# Substitutions in a nanobody against the molybdopterin synthase sulfur carrier subunit

The site considered here, on the molybdopterin synthase sulfur carrier subunit from Actinomycetes, mixes small hydrophobic side chains with charged groups and exposed backbone. A binder must cover the nonpolar surface without leaving nearby polar groups buried and unpaired.

Target sequence: MSDAPAEPAGMQVTVRYFAAACAAAGAESETVVVPAGTTVAGLVDRLAVRGTRLATVLSRCSYLRGGIAVRDGATALRPGDTVDVLPPFAGG

Starting nanobody (VHH): QVQLVESGGGMVQPGGSLRLSCAASGFTFSTSLMSWVRRAPGKGPEWVSVINSAGDGASYADSVEGRFTISRDNAKNTLYLQMNSLKPEDTALYYCARMYIGSDGTKVYWGQGTQVTVSS

The predicted pose of the binder on its target:
Amino acid sequence: MSDAPAEPAGMQVTVRYFAAACAAAGAESETVVVPAGTTVAGLVDRLAVRGTRLATVLSRCSYLRGGIAVRDGATALRPGDTVDVLPPFAGG
Amino acid sequence: QVQLVESGGGMVQPGGSLRLSCAASGFTFSTSLMSWVRRAPGKGPEWVSVINSAGDGASYADSVEGRFTISRDNAKNTLYLQMNSLKPEDTALYYCARMYIGSDGTKVYWGQGTQVTVSS
């Protein structure tokens, strides 16, 4: 007998903003709901469209997923992942 | 290979209008955020507008808000920038841009740019 469980509308990921990214985003962290299968690049695109100031900073950032450097933006996100947004510290 | 080809630039008097186009290939255009970035003489790059993949959400720099409109045609893999009420300060090389996240962090792909010159 199957109850009618609600399917999640998407998955939750936590975004943490550092340095100039925090200033541009207006927050130190946030939870973002994205569709299943969303990649790191897909997440970053969703953030960038919020404003050109944030887009500018994101264009120079590197990213960690679960503390591990993202070397390919096509890396899929998993529910509960944390993505760190790391702008360059010098000359960036 | 990603290719972005800008066109539609030219010389126009203050108050005039231009429409820029960008033909895209080598990636899935319809799922990518796209941007217009300009570089004025002696200045670094300025993001003037970004548009989401669906084309129903966009943002603008304060300096162009209300004068420029970004749009896209996903069926034609083409990005547009309608520029109205142009000012001499809008003089710049305008680039169609796409972000890519690779092994060394984020890189930005650009085309060759199209020159916009606003002068009386």

All structures and outcomes described here are computed, and none rests on a binding measurement. Numbering runs sequentially along each chain, with no antibody scheme. Each mutant is compared with its parent, the best design so far.

Initially, CDR1 and CDR2 face the target helix bearing Asp45, Ala48 and Val49. CDR3 extends from target Ser59 to Arg71 and Gly73, and framework Trp47 rests against target Thr56 and Ser59.

## S103E

Ser103 in CDR3 lies against target Arg71, and their backbones are hydrogen bonded. With glutamate, predicted affinity is essentially unchanged, and the parent is kept. Both interactions persist and no salt bridge appears, suggesting that the charge adds little.

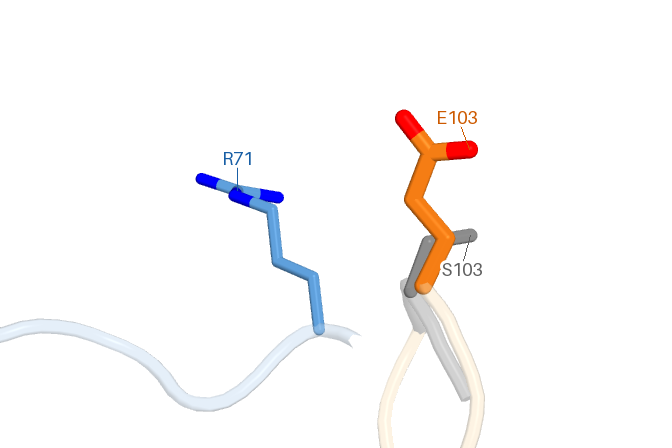
S103E beside target Arg71, with the old side chain in gray, the new in orange and target residues in blue. Only one of the repeated predictions is pictured each time, with dashes for its possible hydrogen bonds; the description keeps to bonds found in a majority of the models.

## N52S

Asn52 in CDR2 rests on target Val49. Serine is predicted to strengthen binding, and this mutant becomes the parent. Ser52 only grazes Val49, while binder Ser103 loses its packing against target Arg71. These losses do not explain the gain, although removing a polar amide from a hydrophobic surface may lower the cost of shedding water.

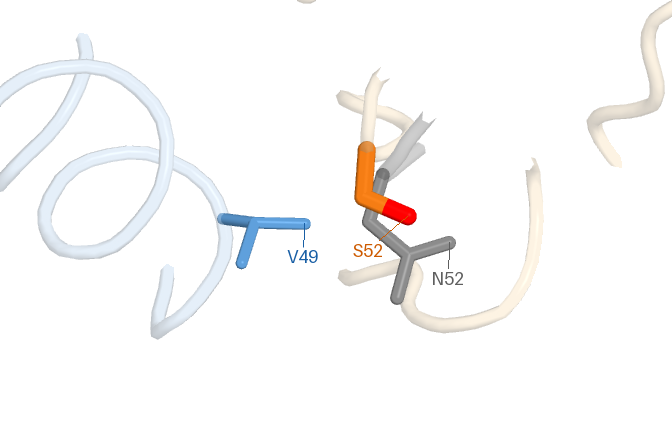
N52S beside target Val49.

## L33D

Leu33 in CDR1 covers target Asp45, Ala48 and Val49, and its backbone hydrogen bonds to Asp45. The aspartate mutant is expected to be a much weaker binder and is discarded. It has no reliably modelled pose. A carboxylate here would probably repel Asp45 and be poorly solvated beside the nonpolar residues.

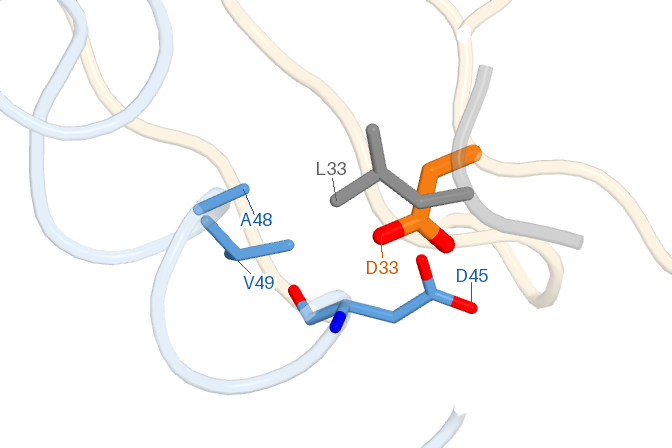
L33D with target Asp45, Ala48 and Val49.

## L33A

Alanine replaces the same leucine, which spans target Asp45, Ala48 and Val49. Predicted affinity is higher, and the substitution is carried forward. Ala33 contacts only Asp45, keeping the backbone hydrogen bond. Binder Val50, Ser52 and Met99 gain packing against target Ala48, Val49 and Leu58, respectively, although binder Ser59 loses its hydrogen bond to the target Arg50 backbone. The smaller side chain plausibly lets neighboring residues settle closer.

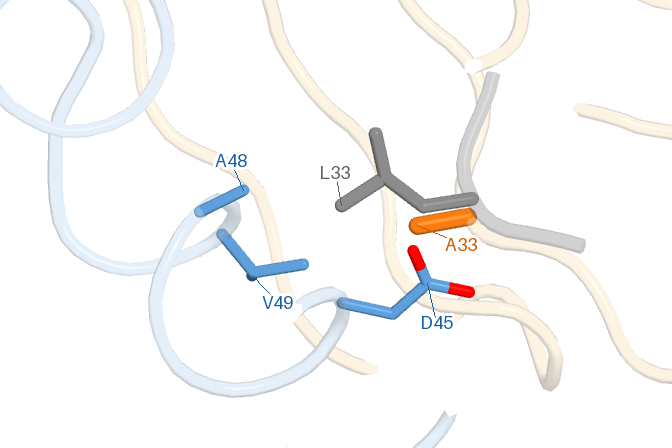
L33A with target Asp45, Ala48 and Val49.

## I51L/T106V

Ile51 in CDR2 scarcely reaches target Val49. Thr106 in CDR3 contacts target Ser59 and hydrogen bonds to the Cys61 backbone through both its backbone and its hydroxyl. The modelled interface deteriorates sharply, so the parent stands. Leu51 remains peripheral, while Val106 touches target Ser59 and Tyr63 but forms no bonds to Cys61. Loss of this polar anchor is the likelier cause, though the substitutions are not tested separately.

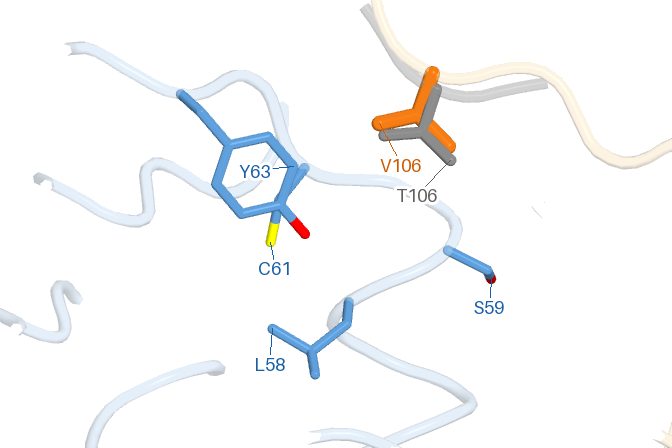
T106V with target Leu58, Ser59, Cys61 and Tyr63.

## S52M

In the parent, binder Ser52 sits against target Val49. Methionine is predicted to weaken binding greatly and is not retained. The complex cannot be modelled with confidence. Since serine also outperforms asparagine, this position probably has little room for a long side chain.

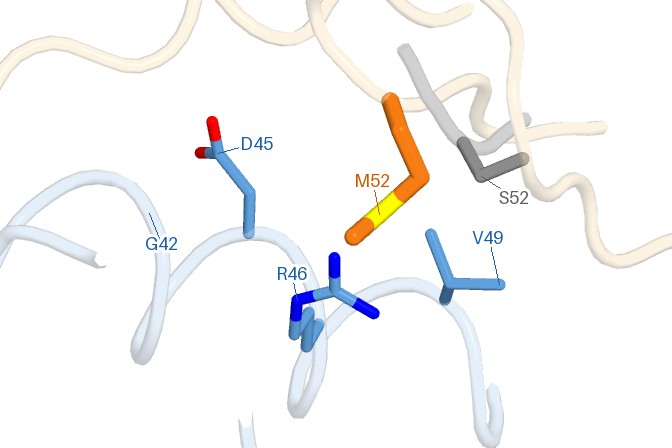
S52M with target Gly42, Asp45, Arg46 and Val49.

## V50P/T106N

Val50 in CDR2 contacts target Ala48 and Val49, while binder Thr106 touches target Ser59 and bonds to Cys61. Predicted affinity is far lower for the double mutant, which is dropped. No dependable pose emerges. Proline may distort the strand leading into CDR2, and asparagine may fail to reproduce the hydroxyl's geometry; either or both could be responsible.

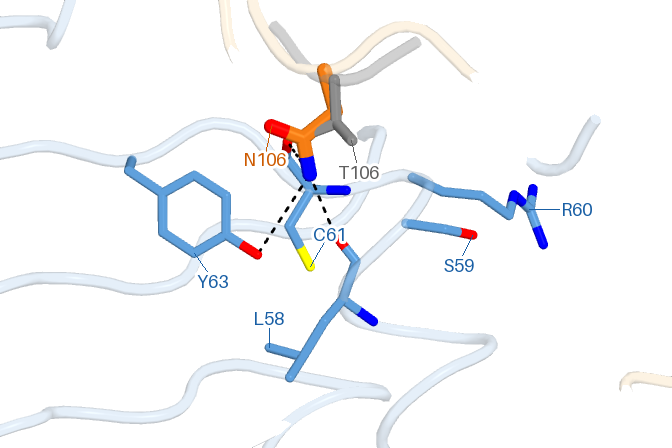
T106N with target Leu58, Ser59, Arg60, Cys61 and Tyr63.

## A58T

Ala58 in CDR2 makes only marginal contact with target Val49. Threonine leaves predicted binding about the same, and the parent is unchanged. Thr58 is equally marginal, so its added hydroxyl and methyl groups apparently find no useful partner.

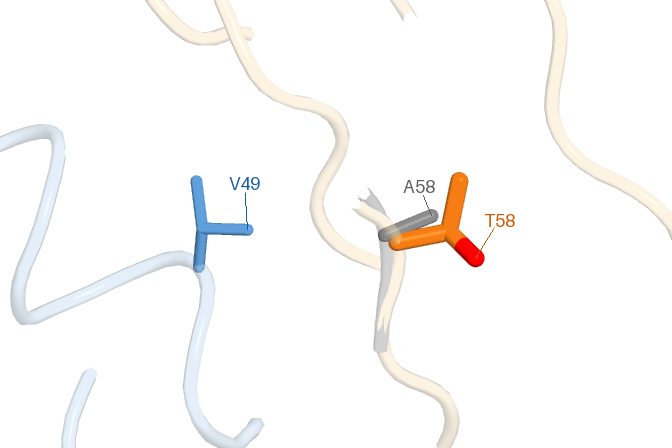
A58T beside target Val49.

## S59E

Binder Ser59, in CDR2, hydrogen bonds to the backbone of target Val49 and lies against Gly51. Glutamate is expected to give a far weaker binder and is rejected. The mutant's placement is uncertain. Glutamate is longer than serine and cannot donate a hydrogen bond, which probably suits this close approach to the target backbone poorly.

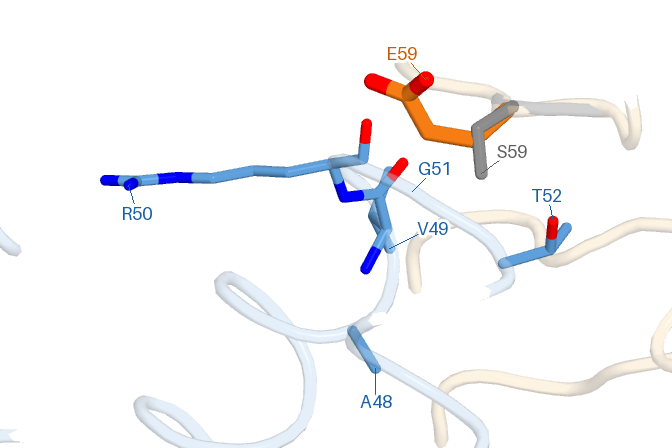
S59E, laid onto the parent's pose, with target Ala48, Val49, Arg50, Gly51 and Thr52.

## G57A/T106S

Gly57 in CDR2 just brushes target Val49, whereas binder Thr106 engages target Ser59 and the Cys61 backbone. The modelled interface improves, and both substitutions enter the parent. Ala57 stays peripheral. Ser106 preserves threonine's interactions and adds hydrogen bonds to target Tyr63 and the Leu58 backbone. Removing the methyl group may free the hydroxyl to reach these partners, but a contribution from Ala57 cannot be excluded.

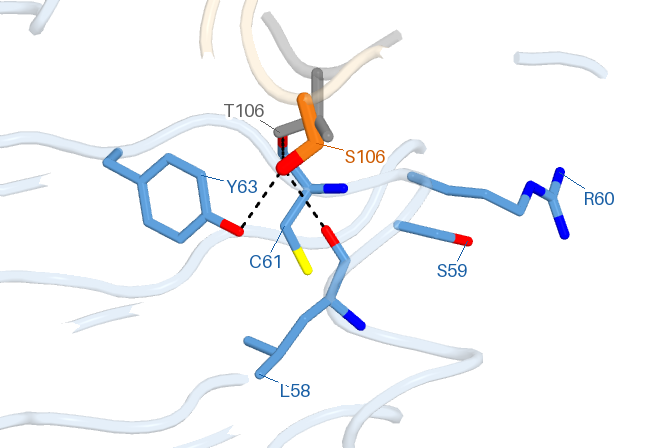
T106S with target Leu58, Ser59, Arg60, Cys61 and Tyr63.

## S103E/S106W

Binder Ser103 pairs with the backbone of target Arg71, and binder Ser106 hydrogen bonds to target Leu58, Cys61 and Tyr63. Together, these substitutions are predicted to weaken binding severely, and neither is kept. The mutant has no well-defined pose. Because S103E alone is neutral in the starting design, suspicion falls on tryptophan, which removes the hydroxyl and probably overfills its niche.

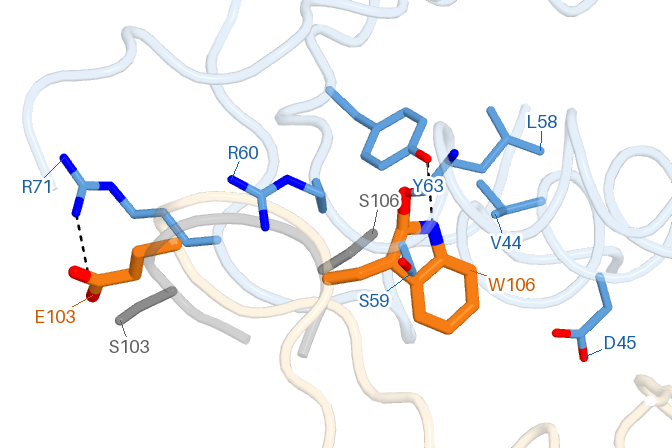
S103E/S106W with target Val44, Asp45, Leu58, Ser59, Arg60, Tyr63 and Arg71.

## S32A

Ser32 in CDR1 lies at the limit of contact with target Asp45. The alanine mutant is expected to bind about as well as the parent and is not adopted. Ala32 is similarly remote, suggesting that the hydroxyl is dispensable.

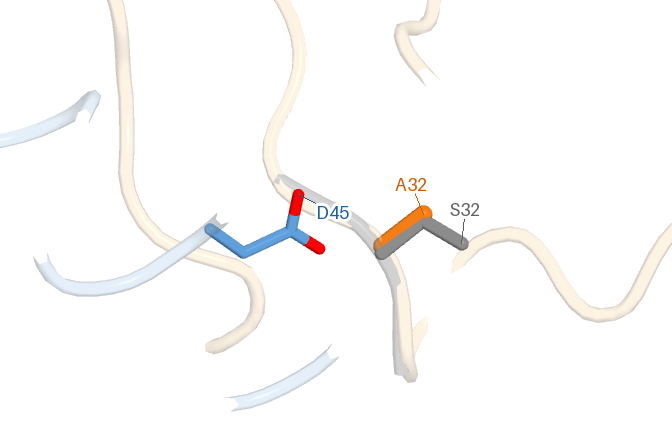
S32A beside target Asp45.

## S103D

Binder Ser103 shares a backbone hydrogen bond with target Arg71. Predicted affinity hardly shifts with aspartate, and the parent remains. Asp103 loses that bond and only skims target Val70 and Arg71. The bond may contribute little, or attraction to the nearby arginine may offset its loss.

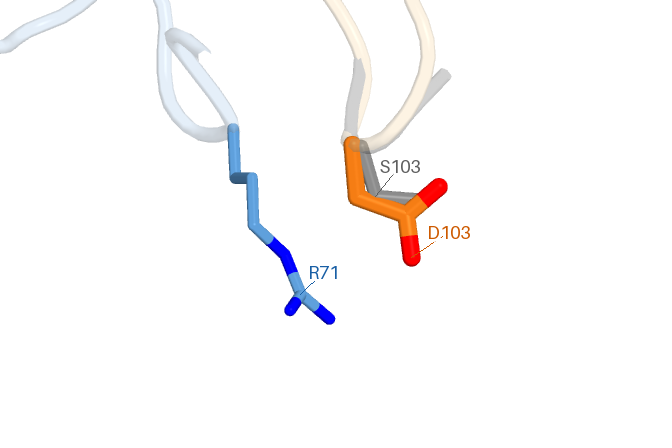
S103D beside target Arg71.

## A33L/M99P

Binder Ala33 contacts target Asp45, and Met99 in CDR3 lies across target Leu58 and Ser59. The modelled interface deteriorates greatly, and the pair is set aside. No trustworthy pose is obtained. Restoring leucine reverses an earlier gain, but earlier designs accommodate Leu33. Proline therefore probably adds to the damage by removing methionine's packing and constraining the base of CDR3.

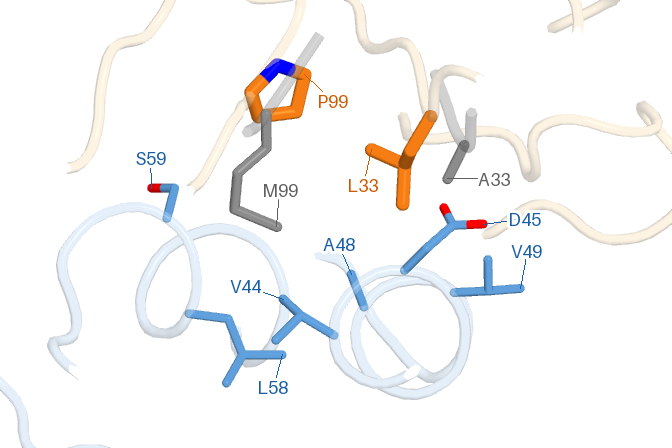
A33L/M99P with target Val44, Asp45, Ala48, Val49, Leu58 and Ser59.

## S32Y

Tyrosine replaces binder Ser32, which has only glancing contact with target Asp45. Predicted affinity is comparable, so serine stays. Tyr32 engages Asp45 no more closely. Tolerance of both alanine and tyrosine suggests that this side chain points away from the interface.

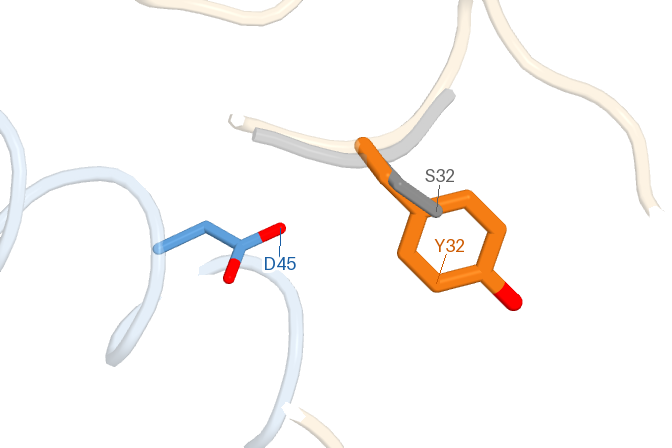
S32Y beside target Asp45.

## S103W

Tryptophan replaces binder Ser103, the backbone partner of target Arg71. This mutant is expected to be a much weaker binder and is not kept. Trp103 gives up the Arg71 bond and contacts target Val40, Ala41, Val44, Tyr63 and Gly73, the patch that binder Ile101 occupies in the parent. Ile101 loses contact with Val40, and binder Ser106 loses its bond to Tyr63. The indole seems to compete with established anchors, so its extra contacts come at their expense.

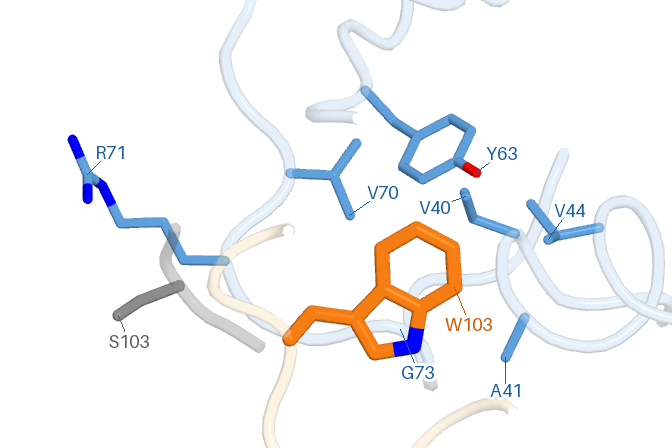
S103W, with the parent laid onto the mutant's pose, among target Val40, Ala41, Val44, Tyr63, Val70, Arg71 and Gly73.

## The resulting design

The best design carries L33A/N52S/G57A/T106S. Its interface is modelled with confidence, and its predicted affinity is far higher than that of the starting nanobody.

Final sequence: QVQLVESGGGMVQPGGSLRLSCAASGFTFSTSAMSWVRRAPGKGPEWVSVISSAGDAASYADSVEGRFTISRDNAKNTLYLQMNSLKPEDTALYYCARMYIGSDGSKVYWGQGTQVTVSS

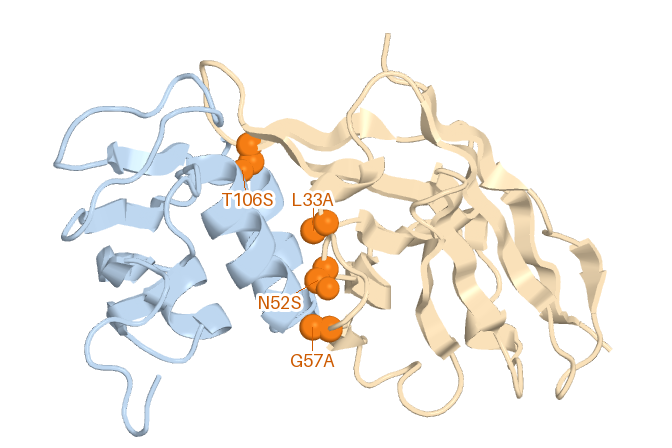
The final complex, with the target in pale blue, the binder in pale orange and side chains that differ from the start as orange spheres.

## What the predictions favor

The favored interface rests on hydrophobic contacts. Binder Ile101 covers target Val40, Ala41, Val44 and Tyr63 and pairs with the Gly73 backbone. Binder Met99 meets target Leu58 and Ser59, binder Val50 meets target Ala48 and Val49, and framework Trp47 lies along target Thr52, Ala55, Thr56 and Ser59. Framework Asp62 adds a salt bridge to target Arg53. None of these binder residues is substituted alone, so their importance is inferred mainly from contacts.

Around them, the predictions favor small side chains: alanine at binder position 33, serine at 52, and serine at 59 and 106, where a compact hydroxyl can reach the target backbone. Ala57 is supported only together with Ser106. Positions 32 and 58 tolerate the substitutions tried, and 103 accepts acidic residues, all without predicted gain.

The predictions argue against carboxylates at binder positions 33 and 59 and bulky side chains at 52 and 103. On the less direct evidence of double mutants, they also disfavor proline at 50 or 99 and loss of the hydroxyl at 106.